Engineer: How does an antibody grip a surface where greasy helix and loop side chains sit among charges, and where burying a polar group without a partner is costly? The target is a DUF2283 domain-containing protein from a Dehalococcoidia bacterium.

Target sequence: MQDQRAEYDEARDRLYVQLLDESVDNTVALDDRRSVDYTADGRIVGVQFAKPFAGGINLSGIPLARVVGALILQSGHKFRMVE

Starting antibody Fv: VH: QVQLPESGPRLVKPSETLSLTCSVSGESINSLFNFWTWIRQHPGKGLEWIGNIFGAELTGYSPSLKTRLTISIDTSKNQFYLRLNSATAADTAVYYCARNKIGLGSRELRPTYTDVWGQGTTVTVSS VL: DIVMTQSPLSLPVTPGEPASISCRSSQSLQLDPDFDELDWYLQKPGQSPQLLIYLASNRASGVPDRFSGSGSGTYFTLKISRVEAEDVGVYYCMQSSFFRDTFGQGTKVEIK

Predicted structure:
Amino acid sequence: MQDQRAEYDEARDRLYVQLLDESVDNTVALDDRRSVDYTADGRIVGVQFAKPFAGGINLSGIPLARVVGALILQSGHKFRMVE
Amino acid sequence: QVQLPESGPRLVKPSETLSLTCSVSGESINSLFNFWTWIRQHPGKGLEWIGNIFGAELTGYSPSLKTRLTISIDTSKNQFYLRLNSATAADTAVYYCARNKIGLGSRELRPTYTDVWGQGTTVTVSS
Amino acid sequence: DIVMTQSPLSLPVTPGEPASISCRSSQSLQLDPDFDELDWYLQKPGQSPQLLIYLASNRASGVPDRFSGSGSGTYFTLKISRVEAEDVGVYYCMQSSFFRDTFGQGTKVEIK
């Protein structure tokens, strides 16, 4: 079972990086382009990036950022990395 | 067992580019589980993270060095590199390469930790 | 950036006695309920740093059991139950939670 992956919705220019296959209890916005989903007990389910093709991917301040970045690269989707 | 010897010139003139090589042995540098890292230590001071690279494309750089810094990989040689342009005396330090390991598996992905260090190489920037 | 603050910066010890080093982060390092991304390193005189403790409390391979790590959130402790002469050096804490790593200032442990 592949619980961890990056999935890109090209039509909407949205990227979701899933870390767990669990129910989302709540979502915390880091800014207008980045949000983090959590389980009820505080485990990270995934990270959403708005408009990653148009605006690039900023990993600064993302929890587990190296894992998130690695999953994006392993997906084969190409984005600019920004700060 | 993984080893990370650093190499490069030990004396660099001001304004020139500081260039170092880390040769990775015992493991492929193209691993999907490791960030390859540079760290330095100024004389008599503590450790300073410089930056890292995952694959050929994902780099993280220290903000204070970012404008002068390039980290790159050559998978055919199993090496990664540090280039720091416009060197000054403030860049005099011992430079270490290191492996930052990523936990992956059927369980929740785990965070990273730096588990293997090179021996370090001293670079002096002096006229 | 996350600031890591160690205390004390200098720790003279008597062999056979316990030692304790603290590390405080400017932000919580607990990104998962089960672990904190806080590591400890020892740099012995004339050597490169070596991993001692990872994820706040896990001993790295080959590290003697007199070393232990504890803590969570913003406050962490490294303890040596009985200091030996080979334990001298500079101890660093490091966080790796948010893409860019930061080290504490180091704690120099030396035999008195």
């Amino acid at each position: 079972m592949q619980d961890q992956r990056a999935e890109y919705d090209e039509a909407r220019d949205r990227l979701y990086v899933q870390l767990l296959d669990e129910s989302v209890d709540n979502t915390v916005a880091l800014d207008d382009r980045r949000s983090v989903d959590y389980t009820a007990d505080g485990r990270i389910v995934g990270v959403q990036f708005a408009k990653p093709f148009a605006g690039g991917i900023n990993l600064s301040g993302i929890p587990l950022a190296r894992v998130v970045g690695a999953l994006i690269l392993q997906s084969g989707h190409k984005f600019r990395m920004v700060e | 067992q993984v080893q990370l010897p650093e190499s490069g010139p030990r004396l660099v003139k001001p304004s020139e580019t500081l260039s170092l090589t880390c040769s990775v042995s015992g493991e492929s540098i193209n691993s999907l589980f490791n960030f390859w890292t540079w760290i330095r230590q100024h004389p008599g001071k503590g450790l300073e993270w410089i930056g890292n690279i995952f694959g050929a494309e994902l780099t993280g750089y220290s903000p204070s060095l970012k404008t002068r810094l390039t980290i790159s990989i050559d998978t055919s040689k199993n090496q990664f590199y540090l280039r720091l342009n416009s060197a000054t005396a403030a860049d005099t330090a011992v430079y270490y390469c290191a492996r930052n390991k990523i936990g992956l598996g059927s369980r929740e992905l785990r965070p990273t930790y730096t588990d293997v260090w090179g021996q370090g190489t001293t670079v002096t920037v002096s006229s | 950036d996350i600031v890591m603050t160690q205390s004390p910066l200098s720790l003279p010890v008597t062999p056979g006695e316990p030692a304790s080093i603290s590390c405080r982060s400017s932000q919580s390092l607990q990104l998962d309920p089960d672990f904190d991304e806080l590591d400890w390193y020892l740099q012995k005189p004339g050597q490169s740093p070596q991993l001692l403790i990872y994820l706040a409390s896990n001993r790295a391979s080959g590290v003697p059991d007199r070393f232990s790590g504890s803590g969570s959130g913003t406050y962490f402790t490294l303890k040596i139950s009985r200091v030996e002469a080979e334990d001298v050096g500079v101890y660093y804490c490091m966080q790796s939670s948010f893409f860019r790593d930061t080290f504490g200032q180091g704690t120099k442990v030396e035999i008195k």

Analyst: It has to match the surface patch by patch. Every structure and outcome here is computed, not measured. Numbering runs sequentially along each chain, not by an antibody scheme. Residues marked heavy or light are the antibody's, and the rest are the target's.

Engineer: Take heavy Gly60→Phe with light Phe99→Asp. The glycine has no steady contact, while the phenylalanine packs on Leu59, Ala65 and Arg66, with a backbone hydrogen bond to Arg66. Is it correct to say this variant outperforms the start in predicted binding?

Analyst: Correct, and it becomes the parent. Heavy Phe60 takes over those same packing partners, while light Asp99 meets Ser60 and hydrogen-bonds to the Gly61 backbone. The patch seems to keep its aromatic cover and gain a polar neighbour, though neither mutation is tested alone.

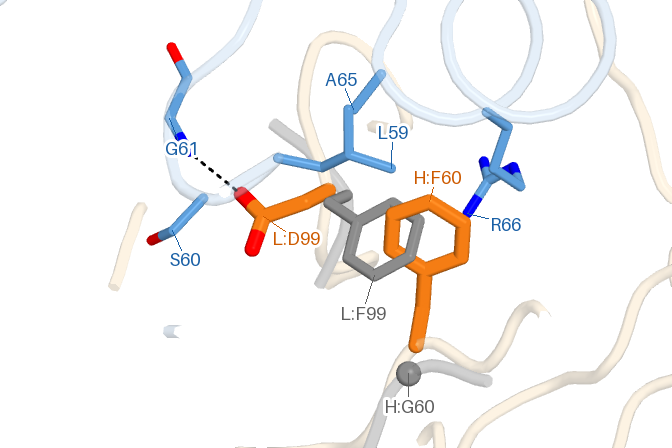
Light Phe99→Asp and heavy Gly60→Phe beside Leu59, Ser60, Gly61, Ala65 and Arg66, with old side chains gray, new ones orange and target residues blue. Throughout, dashed lines are the polar contacts of just the one model drawn; the text counts only contacts that most of the models share.

Engineer: Heavy Phe35 rests on Arg66 and Ala70, and heavy Leu58 on Gly69, Leu73 and Met81. Is complex formation favoured or disfavoured by heavy Phe35→Tyr with heavy Leu58→Phe?

Analyst: Disfavoured, in the model. Heavy Tyr35 keeps only Arg66, while heavy Phe58 adds Leu59 and Ile72. The ring may crowd that patch, but the contacts don't explain the decline.

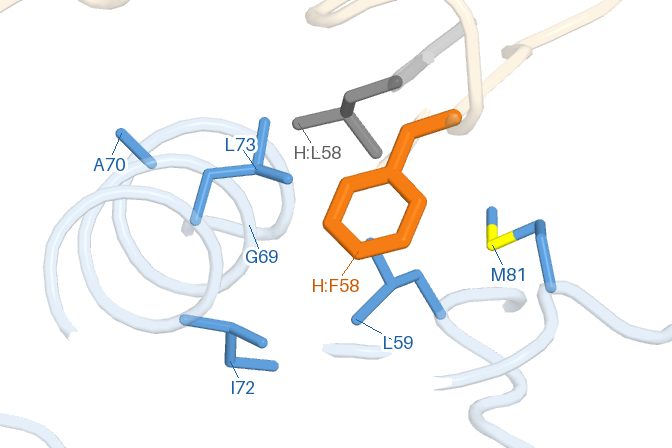
Heavy Leu58→Phe among Leu59, Gly69, Ile72, Leu73 and Met81.

Engineer: Heavy Phe54 lies against Ala70 and Leu73. I'd welcome your opinion on whether heavy Phe54→Tyr pushes affinity up or down.

Analyst: Up, by prediction, so this is the new parent. The ring keeps both contacts and gains a hydrogen bond to Gln74. The hydroxyl probably finds a polar partner at no cost to packing.

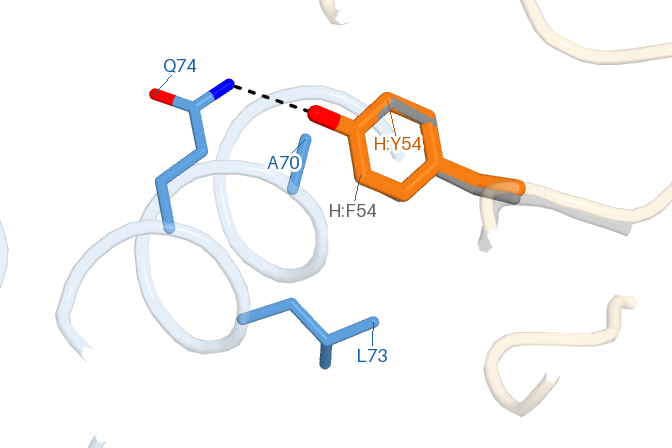
Heavy Phe54→Tyr with Ala70, Leu73 and Gln74.

Engineer: Heavy Leu32 only grazes Gln74. Does heavy Leu32→Ile outperform the parent?

Analyst: No, predicted performance is on par, and the parent stays. Isoleucine grazes Gln74 too, so branching probably matters little at this edge.

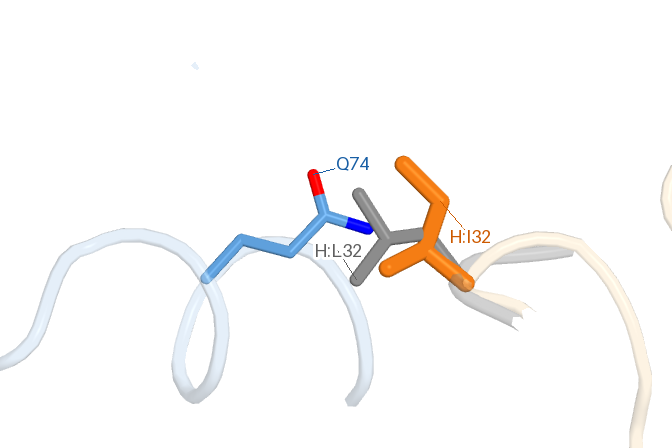
Heavy Leu32→Ile near Gln74.

Engineer: Heavy Phe35 sits on Arg66 and Ala70, and heavy Ile102 just brushes Val67 and Ala70. Do heavy Phe35→Tyr and heavy Ile102→Met together favour the complex?

Analyst: Predicted formation is about unchanged, so neither is kept. Heavy Tyr35 trades Ala70 for a hydrogen bond to the Arg66 backbone, and heavy Met102 settles on Val67 and Ala70. Tolerating this tyrosine hints that heavy Phe58 was the earlier liability.

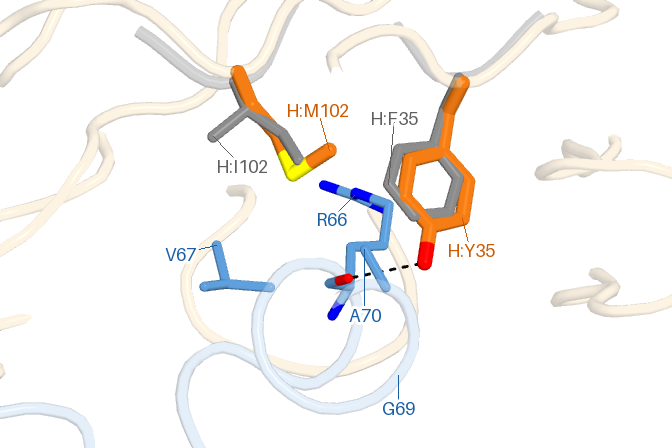
Heavy Phe35→Tyr and heavy Ile102→Met around Arg66, Val67 and Ala70.

Engineer: Light Ser97 shares a backbone hydrogen bond with Leu64, and light Asp99 engages Ser60 and Gly61. Which way does affinity move with light Ser97→Leu and light Asp99→Tyr?

Analyst: Down, the prediction says. Light Leu97 keeps the backbone bond. Light Tyr99 retains Ser60 and bonds to Arg66 through its backbone, but loses Gly61. A large ring may fit poorly beside the patch that heavy Phe60 now covers.

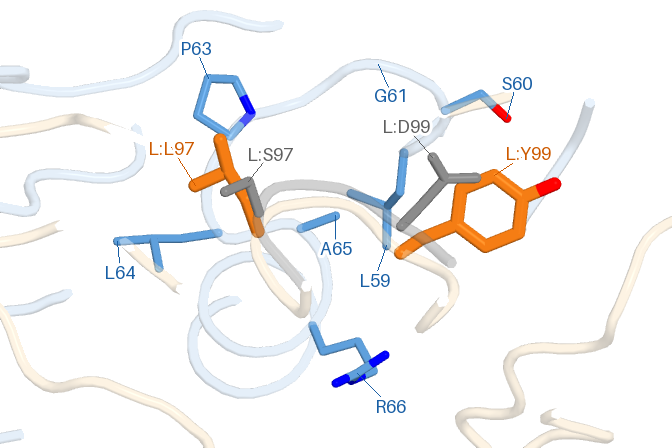
Light Asp99→Tyr and light Ser97→Leu with Ser60, Gly61, Leu64 and Arg66.

Engineer: Heavy Tyr54 touches Ala70, Leu73 and Gln74, and heavy Phe60 covers Leu59, Ala65 and Arg66. Would heavy Tyr54→His with heavy Phe60→Gly beat the parent?

Analyst: No, it is predicted to underperform by a wide margin. Heavy His54 holds only Leu73, heavy Gly60 has no steady partner, and the salt bridge from heavy Glu57 to Lys78 disappears. Losing both large rings probably leaves hydrophobic surface uncovered.

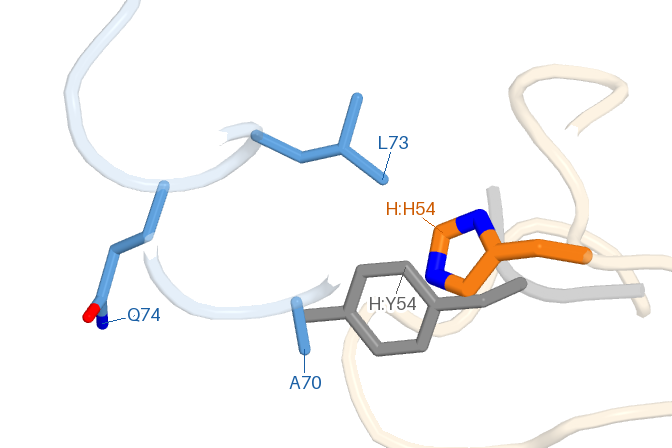
Heavy Tyr54→His beside Ala70, Leu73 and Gln74.

Engineer: Light Ser96 skims Arg66, and light Asp99 meets Ser60 and Gly61. Is the complex favoured or disfavoured by light Ser96→Glu with light Asp99→Val?

Analyst: Disfavoured, as computed. Light Glu96 forms a salt bridge with Arg66, and light Val99 packs on Leu59, Ser60 and Ala65. However, the Gly61 bond goes, and heavy Phe60 loses Ala65. Valine may compete with that ring, or the added charge may be costly to bury.

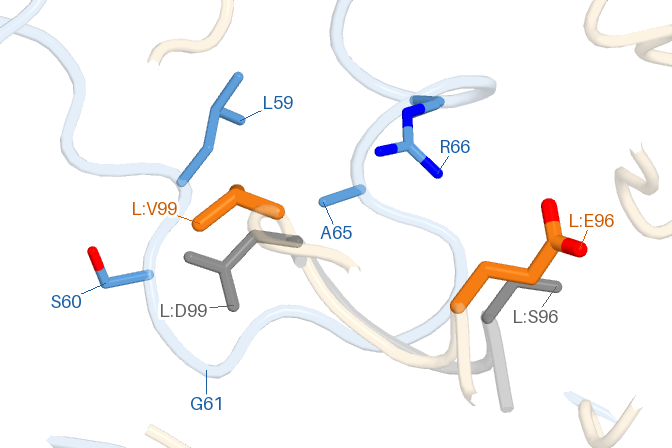
Light Asp99→Val and light Ser96→Glu near Leu59, Ser60, Ala65 and Arg66.

Engineer: Light Leu31 leans on Pro63 and Leu64. What is your view of light Leu31→Asn for affinity?

Analyst: Neither direction, it seems from the prediction, so the leucine stays. Asparagine keeps Pro63 and gives up Leu64, suggesting that this contact contributes little.

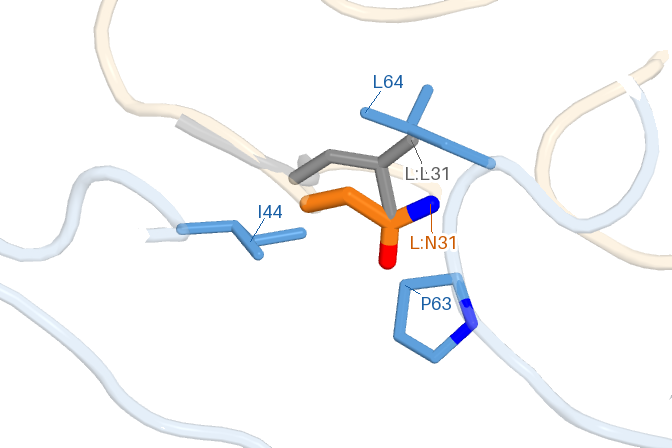
Light Leu31→Asn by Pro63 and Leu64.

Engineer: Heavy Leu32 grazes Gln74. Heavy Glu108 packs on Leu20 and pairs with Arg43, but lies near the like charge of Glu22. Does heavy Leu32→Asn with heavy Glu108→Met outperform the parent?

Analyst: No, modelled binding is level, and neither carries forward. Heavy Asn32 has no steady contact. Heavy Met108 keeps Leu20 and makes a backbone hydrogen bond to Gln4. Shedding the repulsion may offset losing the salt bridge.

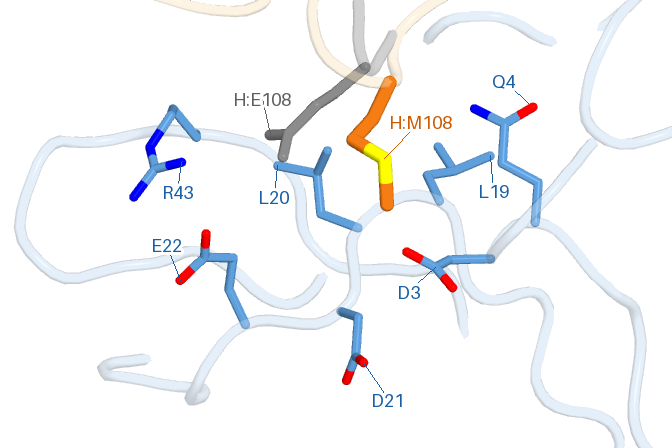
Heavy Glu108→Met with Gln4, Leu20, Glu22 and Arg43.

Engineer: Heavy Asn100 hydrogen-bonds to Arg66. Does heavy Asn100→Gly favour or disfavour complex formation?

Analyst: The model disfavours it. Glycine makes no steady contact, and although heavy Asn52 picks up a bond to Arg66, packing on Ala70, Leu20 and Leu64 thins elsewhere. Besides removing an amide, glycine may loosen heavy CDR3.

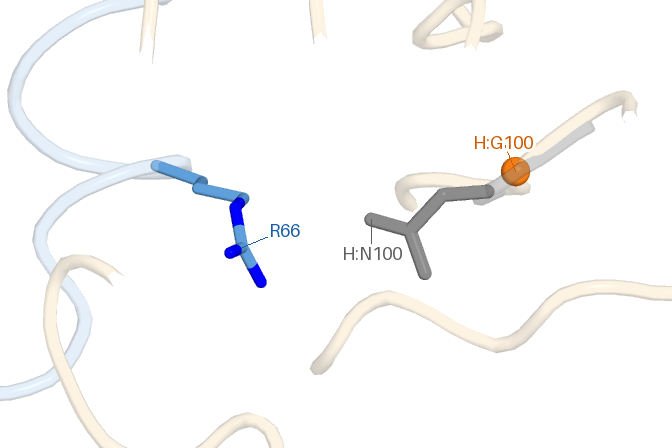
Heavy Asn100→Gly next to Arg66.

Engineer: Light Gln30 has no steady contact, and light Ser97 has its backbone bond with Leu64. Do light Gln30→Tyr and light Ser97→Leu push affinity up or down?

Analyst: Up, in the prediction, and the pair joins the parent. Light Tyr30 reaches Gly42 and hydrogen-bonds to the Asp41 backbone. Light Leu97 keeps its bond and now packs on Pro63 and Leu64. Both plausibly help. The same leucine fared worse alongside light Tyr99, which casts suspicion on that ring without proving it responsible.

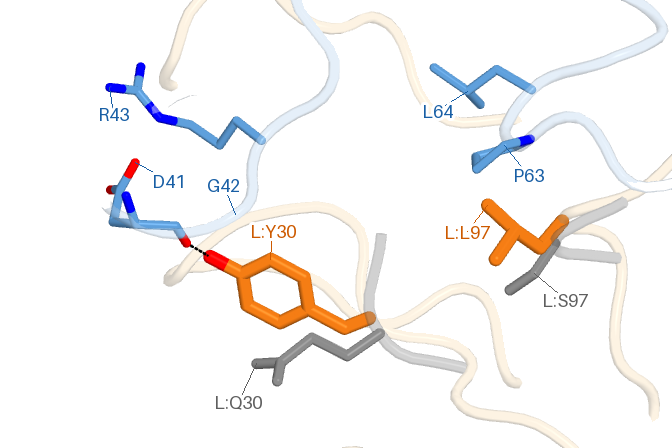
Light Ser97→Leu and light Gln30→Tyr with Asp41, Gly42, Pro63 and Leu64.

Engineer: Light Phe98 spans Gly61, Ile62 and Pro63, with a backbone bond to Arg66. Light Asp99 now only brushes Leu59, Ser60, Gly61, Ala65 and Arg66. Is it correct that light Phe98→Leu with light Asp99→Gly outperforms the parent?

Analyst: Incorrect; computed performance is similar, so the parent stands. Light Leu98 retains Gly61 and Pro63, light Gly99 supplies the backbone bond to Arg66, and heavy Phe60 regains Ala65. Leaving room at light 99 may matter more than the aspartate's charge.

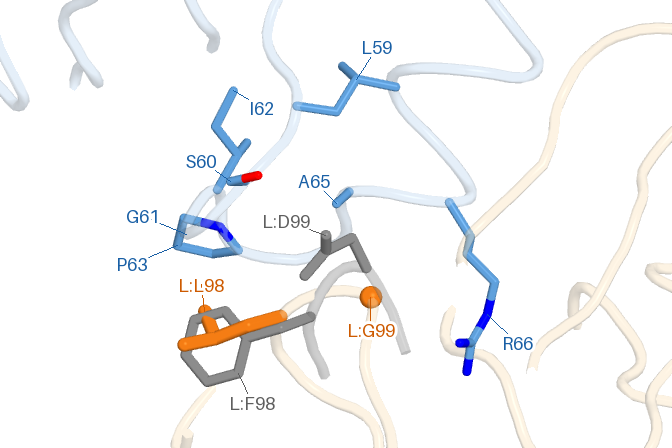
Light Phe98→Leu and light Asp99→Gly along Gly61, Ile62, Pro63 and Arg66.

Engineer: Heavy Arg110 rests on Gln4, and heavy Pro111 has no steady partner. Is the complex favoured or disfavoured by heavy Arg110→Tyr with heavy Pro111→Val?

Analyst: Favoured, by prediction, and both carry forward. Heavy Tyr110 packs on Arg5 and Val67, while heavy Val111 lightly touches Leu64 and Val67. A neutral ring probably suits an arginine neighbour better than another positive charge does, though removing proline may also reshape the loop.

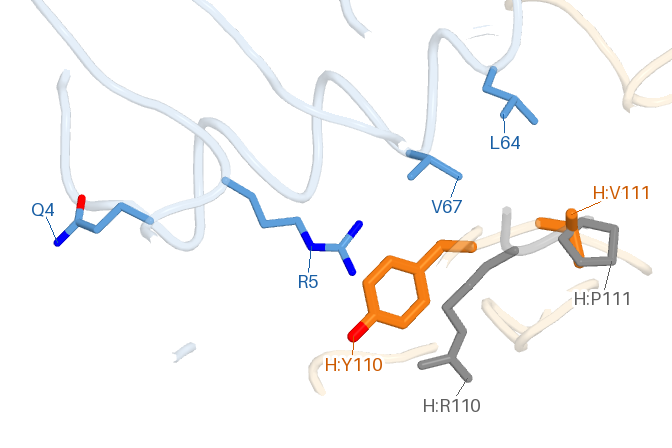
Heavy Arg110→Tyr and heavy Pro111→Val near Gln4, Arg5, Leu64 and Val67.

Engineer: Heavy Tyr110 lies on Arg5 and Val67, and light Asp101 forms a salt bridge with Arg66. Where do heavy Tyr110→Asp and light Asp101→Asn take affinity?

Analyst: Sharply down, in the model. Heavy Asp110 swaps its packing for a hydrogen bond to Gln4, light Asn101 hardly reaches Arg66, and heavy Leu109 loses Leu19 and Leu64. Losing either the ring or the charge pair could account for it.

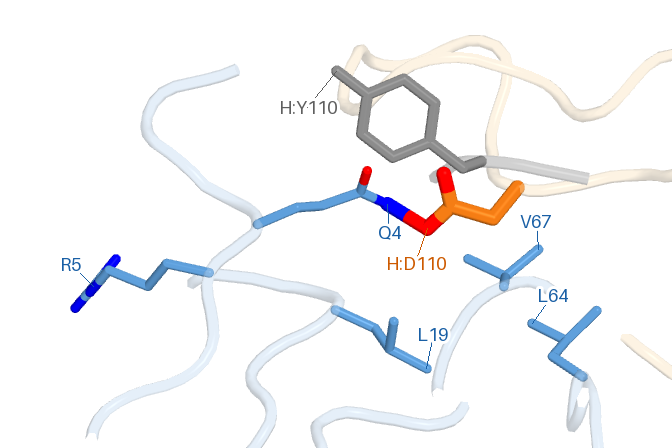
Heavy Tyr110→Asp with Gln4, Arg5, Leu19, Leu64 and Val67.

Engineer: Which design comes out best overall?

Analyst: The parent with heavy Tyr54, Phe60, Tyr110 and Val111, and light Tyr30, Leu97 and Asp99. Its predicted binding is far better than the start's, and the interface is modelled with confidence.

Final sequence: VH: QVQLPESGPRLVKPSETLSLTCSVSGESINSLFNFWTWIRQHPGKGLEWIGNIYGAELTFYSPSLKTRLTISIDTSKNQFYLRLNSATAADTAVYYCARNKIGLGSRELYVTYTDVWGQGTTVTVSS VL: DIVMTQSPLSLPVTPGEPASISCRSSQSLYLDPDFDELDWYLQKPGQSPQLLIYLASNRASGVPDRFSGSGSGTYFTLKISRVEAEDVGVYYCMQSLFDRDTFGQGTKVEIK

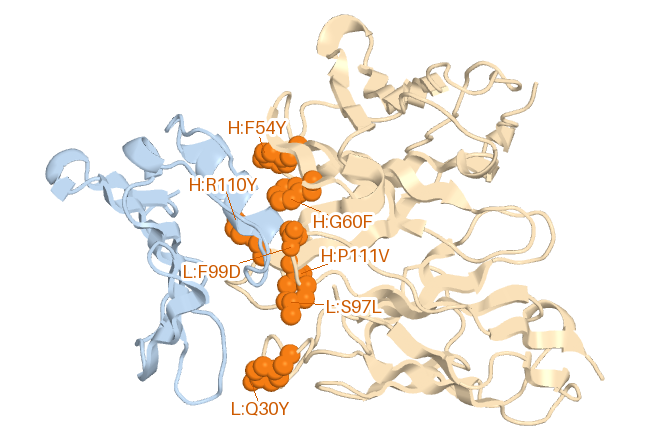
The whole final complex, with the target pale blue, the antibody pale orange and side chains that differ from the start as orange spheres.

Engineer: What does this target want from a binder?

Analyst: The predictions favour aromatic cover on its hydrophobic patches, with polar partners alongside. That means phenylalanine at heavy 60 over Leu59 and Arg66, tyrosine at heavy 54 over Ala70 and Leu73 and bonding to Gln74, and tyrosine at heavy 110 against Arg5 and Val67. Leucine at light 97 suits Pro63 and Leu64, while tyrosine at light 30 reaches the Asp41 backbone. Around the central Arg66, they favour keeping light Asp101 and heavy Asn100. Heavy 32 and light 31 appear more forgiving.

They argue against stripping those rings, neutralising light Asp101, putting glycine at heavy 100, or adding bulky or greasy side chains at light 99. An aromatic at heavy 58 and an acid at light 96 are also suspect. Only heavy Tyr54 and heavy Asn100 are supported by single mutations that shift the prediction, so the other preferences are inferred from pairs.